Mutating a nanobody against an Agaricales EF-hand protein

The site on this EF-hand domain-containing protein from Agaricales poses a mixed chemical problem. Its largely helical surface sets leucine, isoleucine and phenylalanine side chains among acidic and neutral polar ones, so a binder has to cover the greasy parts without burying a charge that has no partner. The binder here is a nanobody (VHH) of 116 residues. Nothing is measured at the bench: all structures and binding effects are computed predictions.

Target sequence, possibly one domain of the protein: MRAETPEPSRVQGRRNNIANVQLLDDEGGISDQLEVCLKHIFAKYCVPPPPVSVASAKHILLVPPEGAYLSQDGLDQWAKDTNGHPFSQETKEELVEFLDVTESGELTFKGFLQIYQLQTENDEEETWRDLSNHGFDRTLKLVATRTEDITPTEPQP

Starting nanobody: QVQLQESGGGLVQPGGSLRLSCAASGDVFSIGSLGWYRQSPGKQRELVATIIDNKLAIHVYSVKGRFTISRENAKNAWYLQMNSLKPEDTGVYYCHAVTYDDEKSWGQGTQVTVSS

In silico complex, binder last:
């Protein structure tokens, strides 16, 4: 019964039924909220990388530079970090046939969005798991997990 | 090694539906992707749909919206739900697994015939 539905599933997954958060928009495309998260994830692996000073700001989401793409190594690292395995060579060849790539066969950000649109149409919980693996909560906010950014409470004598 | 066996083929009228199953055995946890291919008489085997890491489903344009690939983890089985079938969908349907180490396995095929 989790058959594909033609419209964004604000109804289907009971686990996906968080009010005010939609992974896909009403036309079935990646929502603006999800796109911001996906830019951050893509930018961790892309060539050229985002500027170092922006990458060190903990409350600022990364944005890939214009024209950035995932090299074979970037794609492998993203897949390993997200899914636990790099893609097989056959799988990479399939992706190049169906997704937006550079002339050299490297995955563009548009191709990366296509992956998540297809994945989310199939099962939103897989996309939520990927987001969680990359530090996002169910409200699509990047969770600060390091205590060094927390100002200590002043001691009381 | 992975062994694959398809089932669920048969004769169906245009506009009808079938669900194909691919049961996997052996080293099934090594499967990185599983695809359905079909071969019409006199033609090359062609991709119909593939699912990667059990979450990225890709369907070719001619079947998008009509066919859906899916996986049932508890049974080590993958499915191809085929709706709104047309005579041009007639052929032998094969499942094809690729492991994370690029080892490939094919099933023996199941016949689908769409005819009135």
């Amino acid at each position: 019964m989790r058959a594909e539905t033609p419209e964004p599933s604000r109804v289907q997954g009971r686990r996906n039924n968080i009010a005010n958060v939609q992974l896909l928009d009403d036309e079935g495309g990646i929502s603006d909220q999800l796109e911001v998260c996906l830019k951050h994830i893509f930018a961790k692996y892309c060539v050229p990388p985002p500027p170092v000073s922006v990458a060190s700001a903990k409350h600022i989401l990364l944005v890939p530079p214009e024209g950035a793409y995932l090299s074979q190594d970037g794609l492998d690292q993203w897949a390993k970090d997200t899914n636990g395995h790099p893609f097989s060579q056959e799988t990479k060849e399939e992706l190049v046939e169906f997704l937006d790539v550079t002339e050299s066969g490297e995955l563009t950000f548009k191709g990366f969005l296509q992956i998540y649109q297809l994945q989310t149409e199939n099962d939103e919980e897989e996309t939520w798991r990927d987001l969680s693996n990359h530090g996002f909560d169910r409200t699509l906010k990047l969770v600060a997990t390091r205590t060094e950014d927390i100002t200590p409470t002043e001691p009381q004598p | 090694q992975v062994q694959l066996q398809e089932s669920g083929g048969g004769l169906v009228q245009p506009g009808g539906s079938l669900r194909l199953s691919c049961a996997a055995s052996g080293d099934v946890f090594s499967i990185g992707s599983l695809g359905w291919y079909r071969q019409s008489p006199g033609k090359q085997r062609e991709l119909v749909a593939t699912i990667i890491d059990n979450k990225l489903a890709i369907h070719v344009y001619s079947v998008k919206g009509r066919f859906t690939i899916s996986r049932e983890n508890a049974k080590n089985a993958w499915y191809l739900q085929m709706n709104s079938l047309k005579p041009e969908d007639t052929g032998v349907y094969y499942c094809h697994a690729v492991t994370y180490d690029d080892e490939k396995s094919w099933g023996q095929g199941t016949q689908v015939t769409v005819s009135s």

Numbering is sequential along each chain and follows no antibody scheme. In the starting model, the nanobody's CDR2 residues I52 and L56 lie against the target's hydrophobic side chains, while L47, I58 and V60 gather around target F98. The binder's CDR3 runs past target H85 and S88 to E90. Each design is compared with the parent sequence, meaning the best one so far, and mutations always refer to the binder.

Design 1. Y100->L, in CDR3, is predicted to bind worse. The tyrosine rests against H85 in a target loop, and leucine still reaches that residue. A flat ring may suit the imidazole better than a branched aliphatic group does, but the contact itself survives and does not explain the loss. The parent sequence stays.

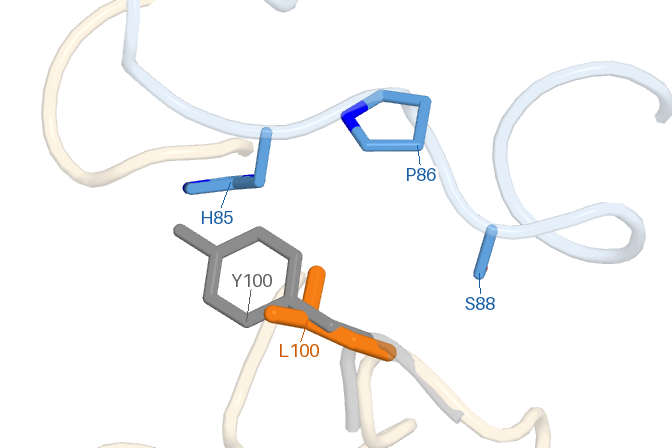
Y100->L beside target H85, P86 and S88, with the old side chain in gray, the new one in orange and target residues in blue. Each close-up shows one of several predicted models, with close polar atoms joined by dashes; the text counts only contacts that most of the models share.

Design 2. K55->G and I58->F, both in CDR2, give a large predicted loss. In the parent sequence, K55 hydrogen-bonds to target N83, lies along Q119 and E126, and forms a salt bridge with D130, while its backbone bonds to N122. I58 touches target F98. The mutant cannot be placed on the target with confidence. Glycine gives up every side-chain interaction of the lysine, and phenylalanine may crowd F98, so either could be responsible. Neither is kept.

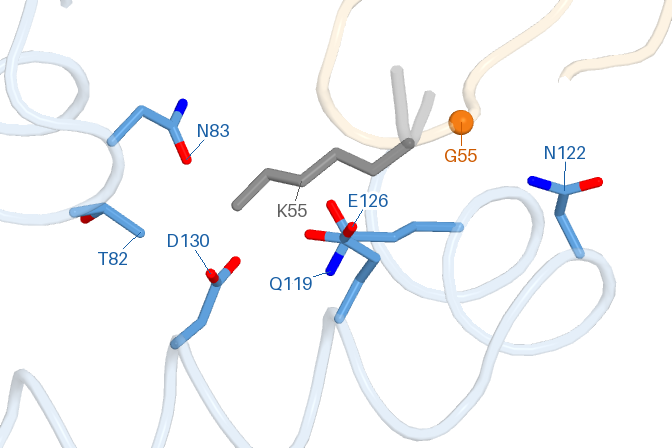
K55->G with target T82, N83, Q119, N122, E126 and D130.

Design 3. With T50->N in CDR2 and Y100->R in CDR3, the modelled interface deteriorates sharply. T50 only grazes target E94 in the parent sequence, and Y100 sits against H85. No reliable binding mode emerges for the mutant. Arginine puts a flexible, charged group beside the histidine, and asparagine replaces a compact, branched side chain with an amide, but their effects cannot be separated. Both are dropped.

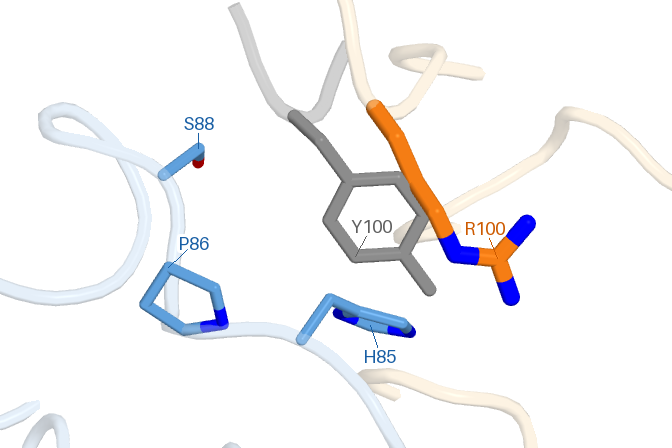
Y100->R near target H85, P86 and S88.

Design 4. Y100->H on its own is far inferior by the score. Histidine retains a flat ring that could in principle lie against target H85, though it is smaller and more polar than tyrosine. The model nevertheless finds no dependable placement for the nanobody, so there are no new contacts to interpret. A ring at position 100 is evidently not sufficient in this background, and the tyrosine remains.

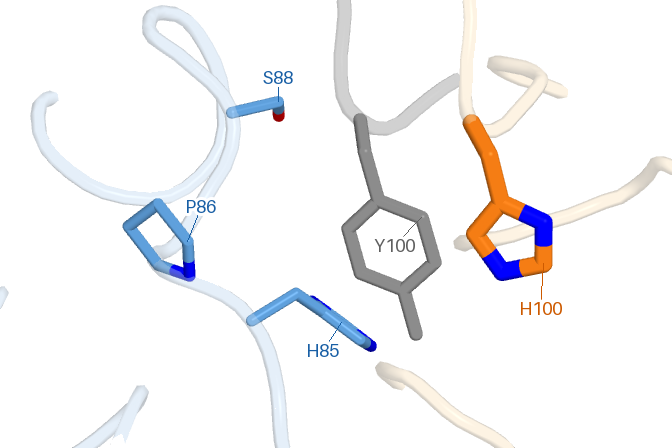
Y100->H near target H85, P86 and S88.

Design 5. S33->K, in CDR1, is predicted to bind better. Serine hardly reaches target T91, whereas lysine lies along T91 and E94 and makes a salt bridge with E94. The binder's framework residue Y37 also gains a hydrogen bond to E94. The likely explanation is that a long, positive side chain can span the gap to this acidic helix and pair with its carboxylate. This design becomes the parent sequence.

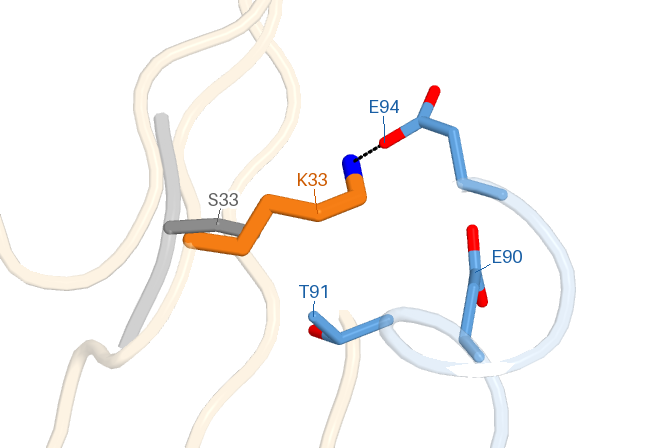
S33->K facing target E90, T91 and E94.

Design 6. K33->P is predicted to be strongly deleterious. The lysine's contact with target T91 and its salt bridge to E94 give way to a complex too uncertain to read. Proline has neither the charge nor the reach of lysine. It also restricts the backbone and lacks an amide hydrogen, so it may distort CDR1 as well. K33 is retained.

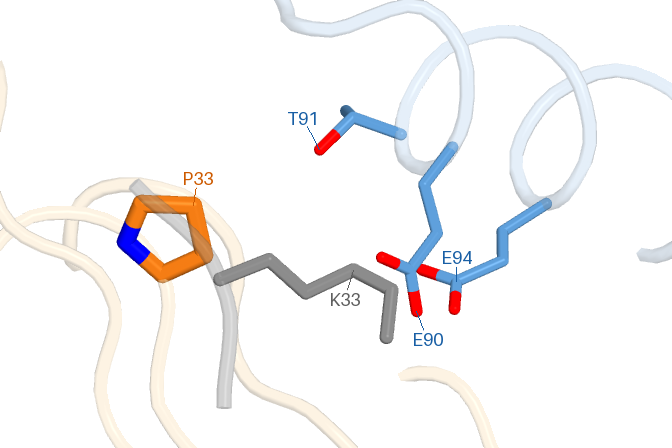
K33->P facing target E90, T91 and E94.

Design 7. I52->F in CDR2, together with Y100->M and D102->S in CDR3, is predicted to bind much worse. In the parent sequence, I52 nestles among target F87, T91 and L95, and Y100 meets H85. D102 lies against S88 and Q89 and hydrogen-bonds to the backbone of Q89 and E90. The mutant has no trustworthy pose. Phenylalanine may be too bulky for the space around I52, and serine may fall short of the backbone, but no single mutation can be blamed. All are discarded.

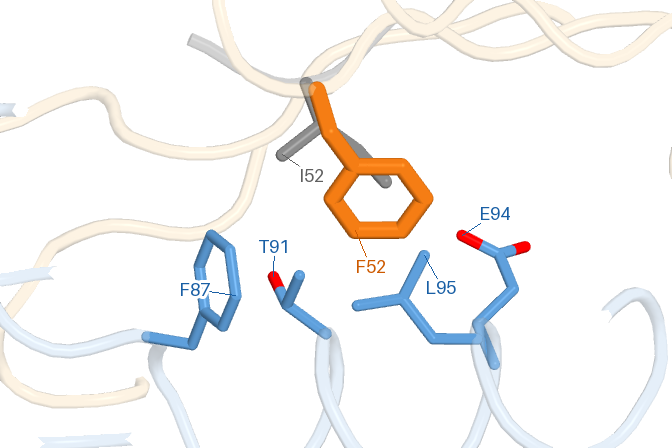
I52->F, with the mutant superposed on the parent's pose, among target F87, T91, E94 and L95.

Design 8. K33->S in CDR1 with N54->G in CDR2 is inferior by the score. Back as serine, position 33 only brushes target T91 and loses the salt bridge to E94. Position 54 makes no persistent contact as either asparagine or glycine. The result mirrors design 5 and suggests that removing the lysine is the main cost, although glycine could also loosen the loop. The parent sequence is unchanged.

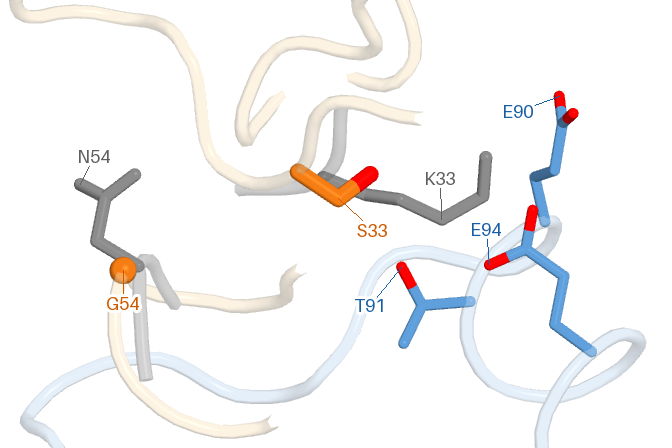
K33->S and N54->G, shown with target E90, T91 and E94.

Design 9. V98->Y, Y100->F and D102->S, all in CDR3, produce a large predicted loss. The original residues line up along the target, with V98 against E90, Y100 against H85 and D102 at the start of the helix that carries E90. After mutation, the nanobody's position is uncertain. Tyrosine adds considerable bulk at 98, and phenylalanine removes a hydroxyl at 100. D102->S also appears in design 7, which makes it a suspect without isolating it. None is carried forward.

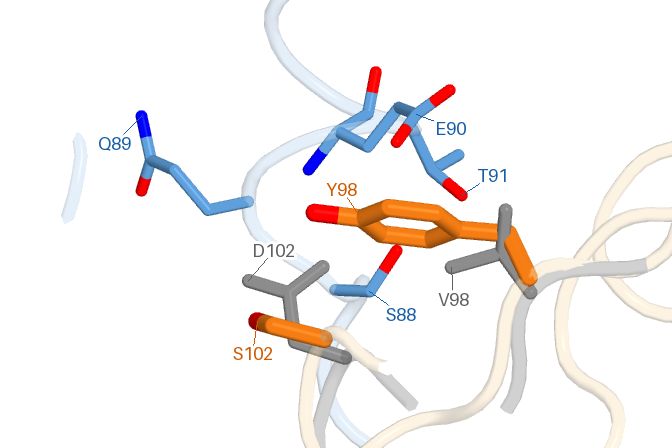
D102->S and V98->Y, overlaid on the parent's pose, with target S88, Q89, E90 and T91.

Design 10. The modelled interface deteriorates greatly with K55->L in CDR2 plus H96->K and K104->A in CDR3. Beforehand, K55 pairs with target D130 and bonds to N83, K104 pairs with E90, and H96 just skims E90. Afterwards no convincing complex is predicted. Leucine and alanine cannot form these salt bridges, and the new lysine at 96 apparently does not compensate. As in design 2, K55 is lost alongside other changes, so its share is unknown. The parent sequence stands.

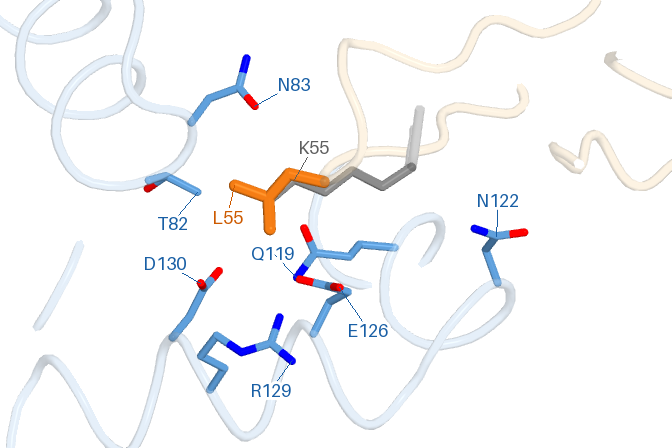
K55->L with target T82, N83, Q119, N122, E126, R129 and D130.

Design 11. F29->S and K33->S in CDR1, with A57->V in CDR2, are predicted to bind far worse. Position 29 has no lasting target contact before or after, and serine at 33 again forfeits the salt bridge to target E94. A57 only grazes target L118, while valine presses against N122. Meanwhile, binder I52 loses target L95, and the backbone of binder K55 loses its bond to N122. Valine may displace CDR2, or F29 may be needed to support the nanobody's own loops, and either could add to the cost of losing K33. The mutations are not kept.

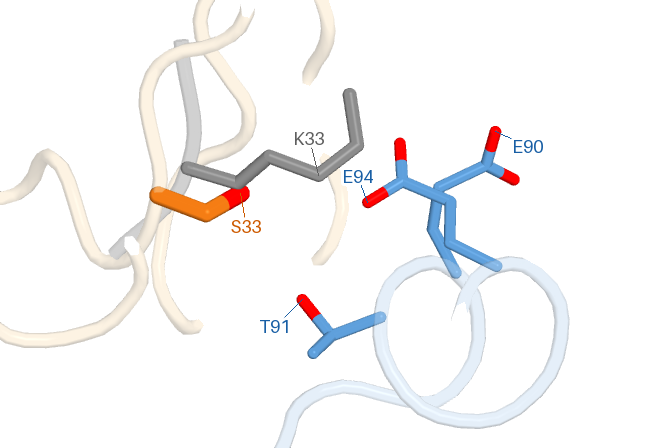
K33->S beside target E90, T91 and E94.

Design 12. D53->E and I58->L in CDR2, with Y100->H in CDR3, are together predicted to be beneficial. E53 still touches target N83 but lacks the hydrogen bond that aspartate made. L58 stays against F98, and H100 against H85. Binder K33 moves off target T91 and gains contact and a salt bridge with E90. Binder D102 loses its bond to the E90 backbone, and K104 no longer lies closely against E90, though their salt bridge persists. The added charge pairing may outweigh these losses. Since Y100->H alone gives a large predicted loss in design 4, its effect seems to depend on the surrounding sequence, and the gain cannot be assigned to one mutation. All three enter the parent sequence.

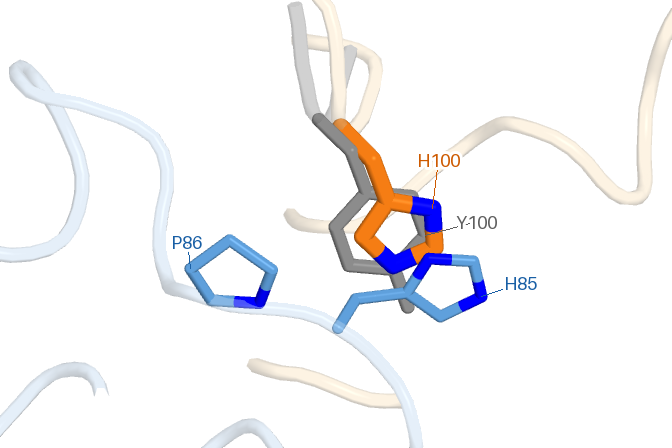
Y100->H next to target H85 and P86.

Design 13. D102->I, in CDR3, is far inferior by the score. In the current parent sequence the aspartate lies against target S88, and with isoleucine the complex is no longer confidently modelled. D102 sits by the first turn of a target helix, where exposed backbone amides tend to welcome a carboxylate, and it bonds to that backbone in earlier models. A branched hydrocarbon offers nothing comparable, which plausibly accounts for the loss. D102 stays.

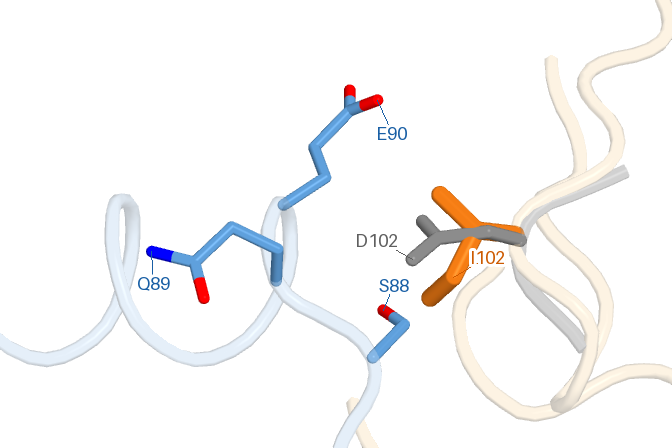
D102->I, superposed on the parent's pose, near target S88, Q89 and E90.

Design 14. For E53->G in CDR2, the predicted loss is large. Glutamate rests against target N83, while the glycine mutant settles into no credible pose. That modest contact hardly explains so large an effect. Glycine may also make the loop too flexible to present its neighbours I52, K55 and L56 to the target. E53 is kept.

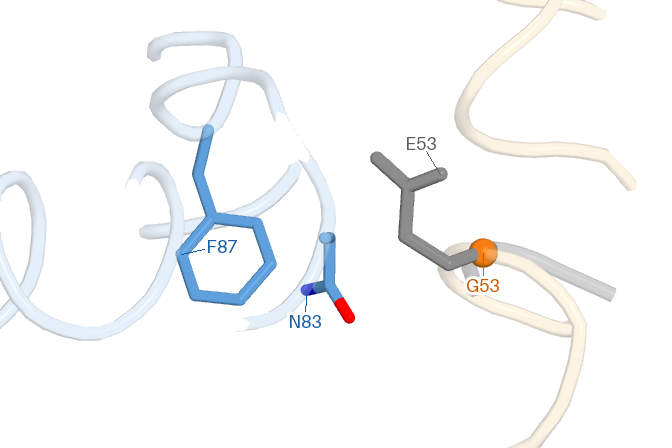
E53->G, overlaid on the parent's pose, with target N83 and F87.

Design 15. With E103->R and K104->S in CDR3, the modelled interface improves. Position 103 has no steady partner on the target either way, and serine at 104 gives up the salt bridge to target E90. Binder K33 loses its close packing with E90 but keeps the charge pair, and binder Y37 loses its hydrogen bond to E94. These changes do not explain the gain. One possibility is that the more positive net charge suits the acidic target. Both mutations are carried forward.

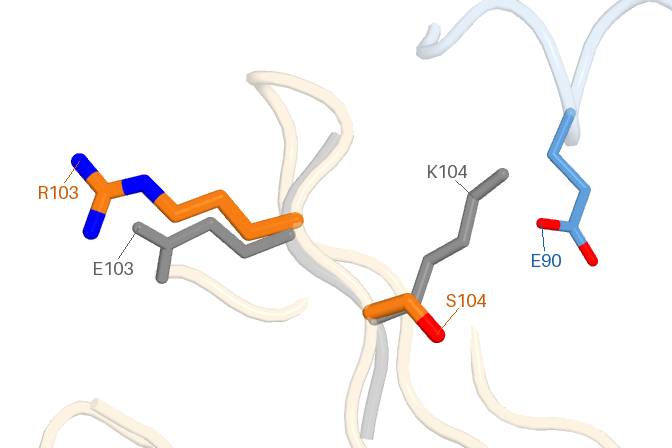
K104->S and E103->R, shown with target E90.

Design 15 is the best overall and is predicted to bind far better than the starting nanobody, with a confidently modelled interface. It carries S33->K, D53->E, I58->L, Y100->H, E103->R and K104->S.

Final nanobody: QVQLQESGGGLVQPGGSLRLSCAASGDVFSIGKLGWYRQSPGKQRELVATIIENKLALHVYSVKGRFTISRENAKNAWYLQMNSLKPEDTGVYYCHAVTHDDRSSWGQGTQVTVSS

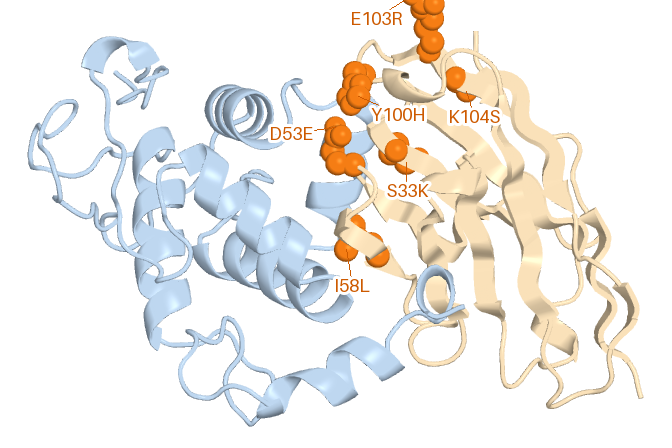
The whole final complex, with the target in pale blue, the binder in pale orange and the side chains that differ from the start as orange spheres.

The predictions favor a binder that meets this target's acidic residues with long, positive side chains. The clearest case is lysine at binder position 33, which bridges target E90 and E94 in the final model, supported by hydrogen bonds from binder Y37 to E90 and T50 to E94. Binder K55 pairs with target D130 and bonds to N83, although it is never mutated alone. Not every salt bridge is needed, since the best design does without K104.

The hydrophobic part of the site is covered by aliphatic side chains in the favored models. Binder I52 meets target F87, T91 and L95, L56 meets I115 and L118, and L47, L58 and V60 surround F98. At the polar edge, the predictions favor aspartate at binder 102 beside target S88 and Q89, and an acidic side chain at 53 against N83. Binder 100 faces target H85 with tyrosine or, depending on the rest of the sequence, histidine.

The predictions argue against serine or proline at 33, glycine at 53, leucine at 100 and isoleucine at 102. Aromatic residues at 52, 58 or 98 also warrant caution, though the evidence against them comes only from designs with several mutations.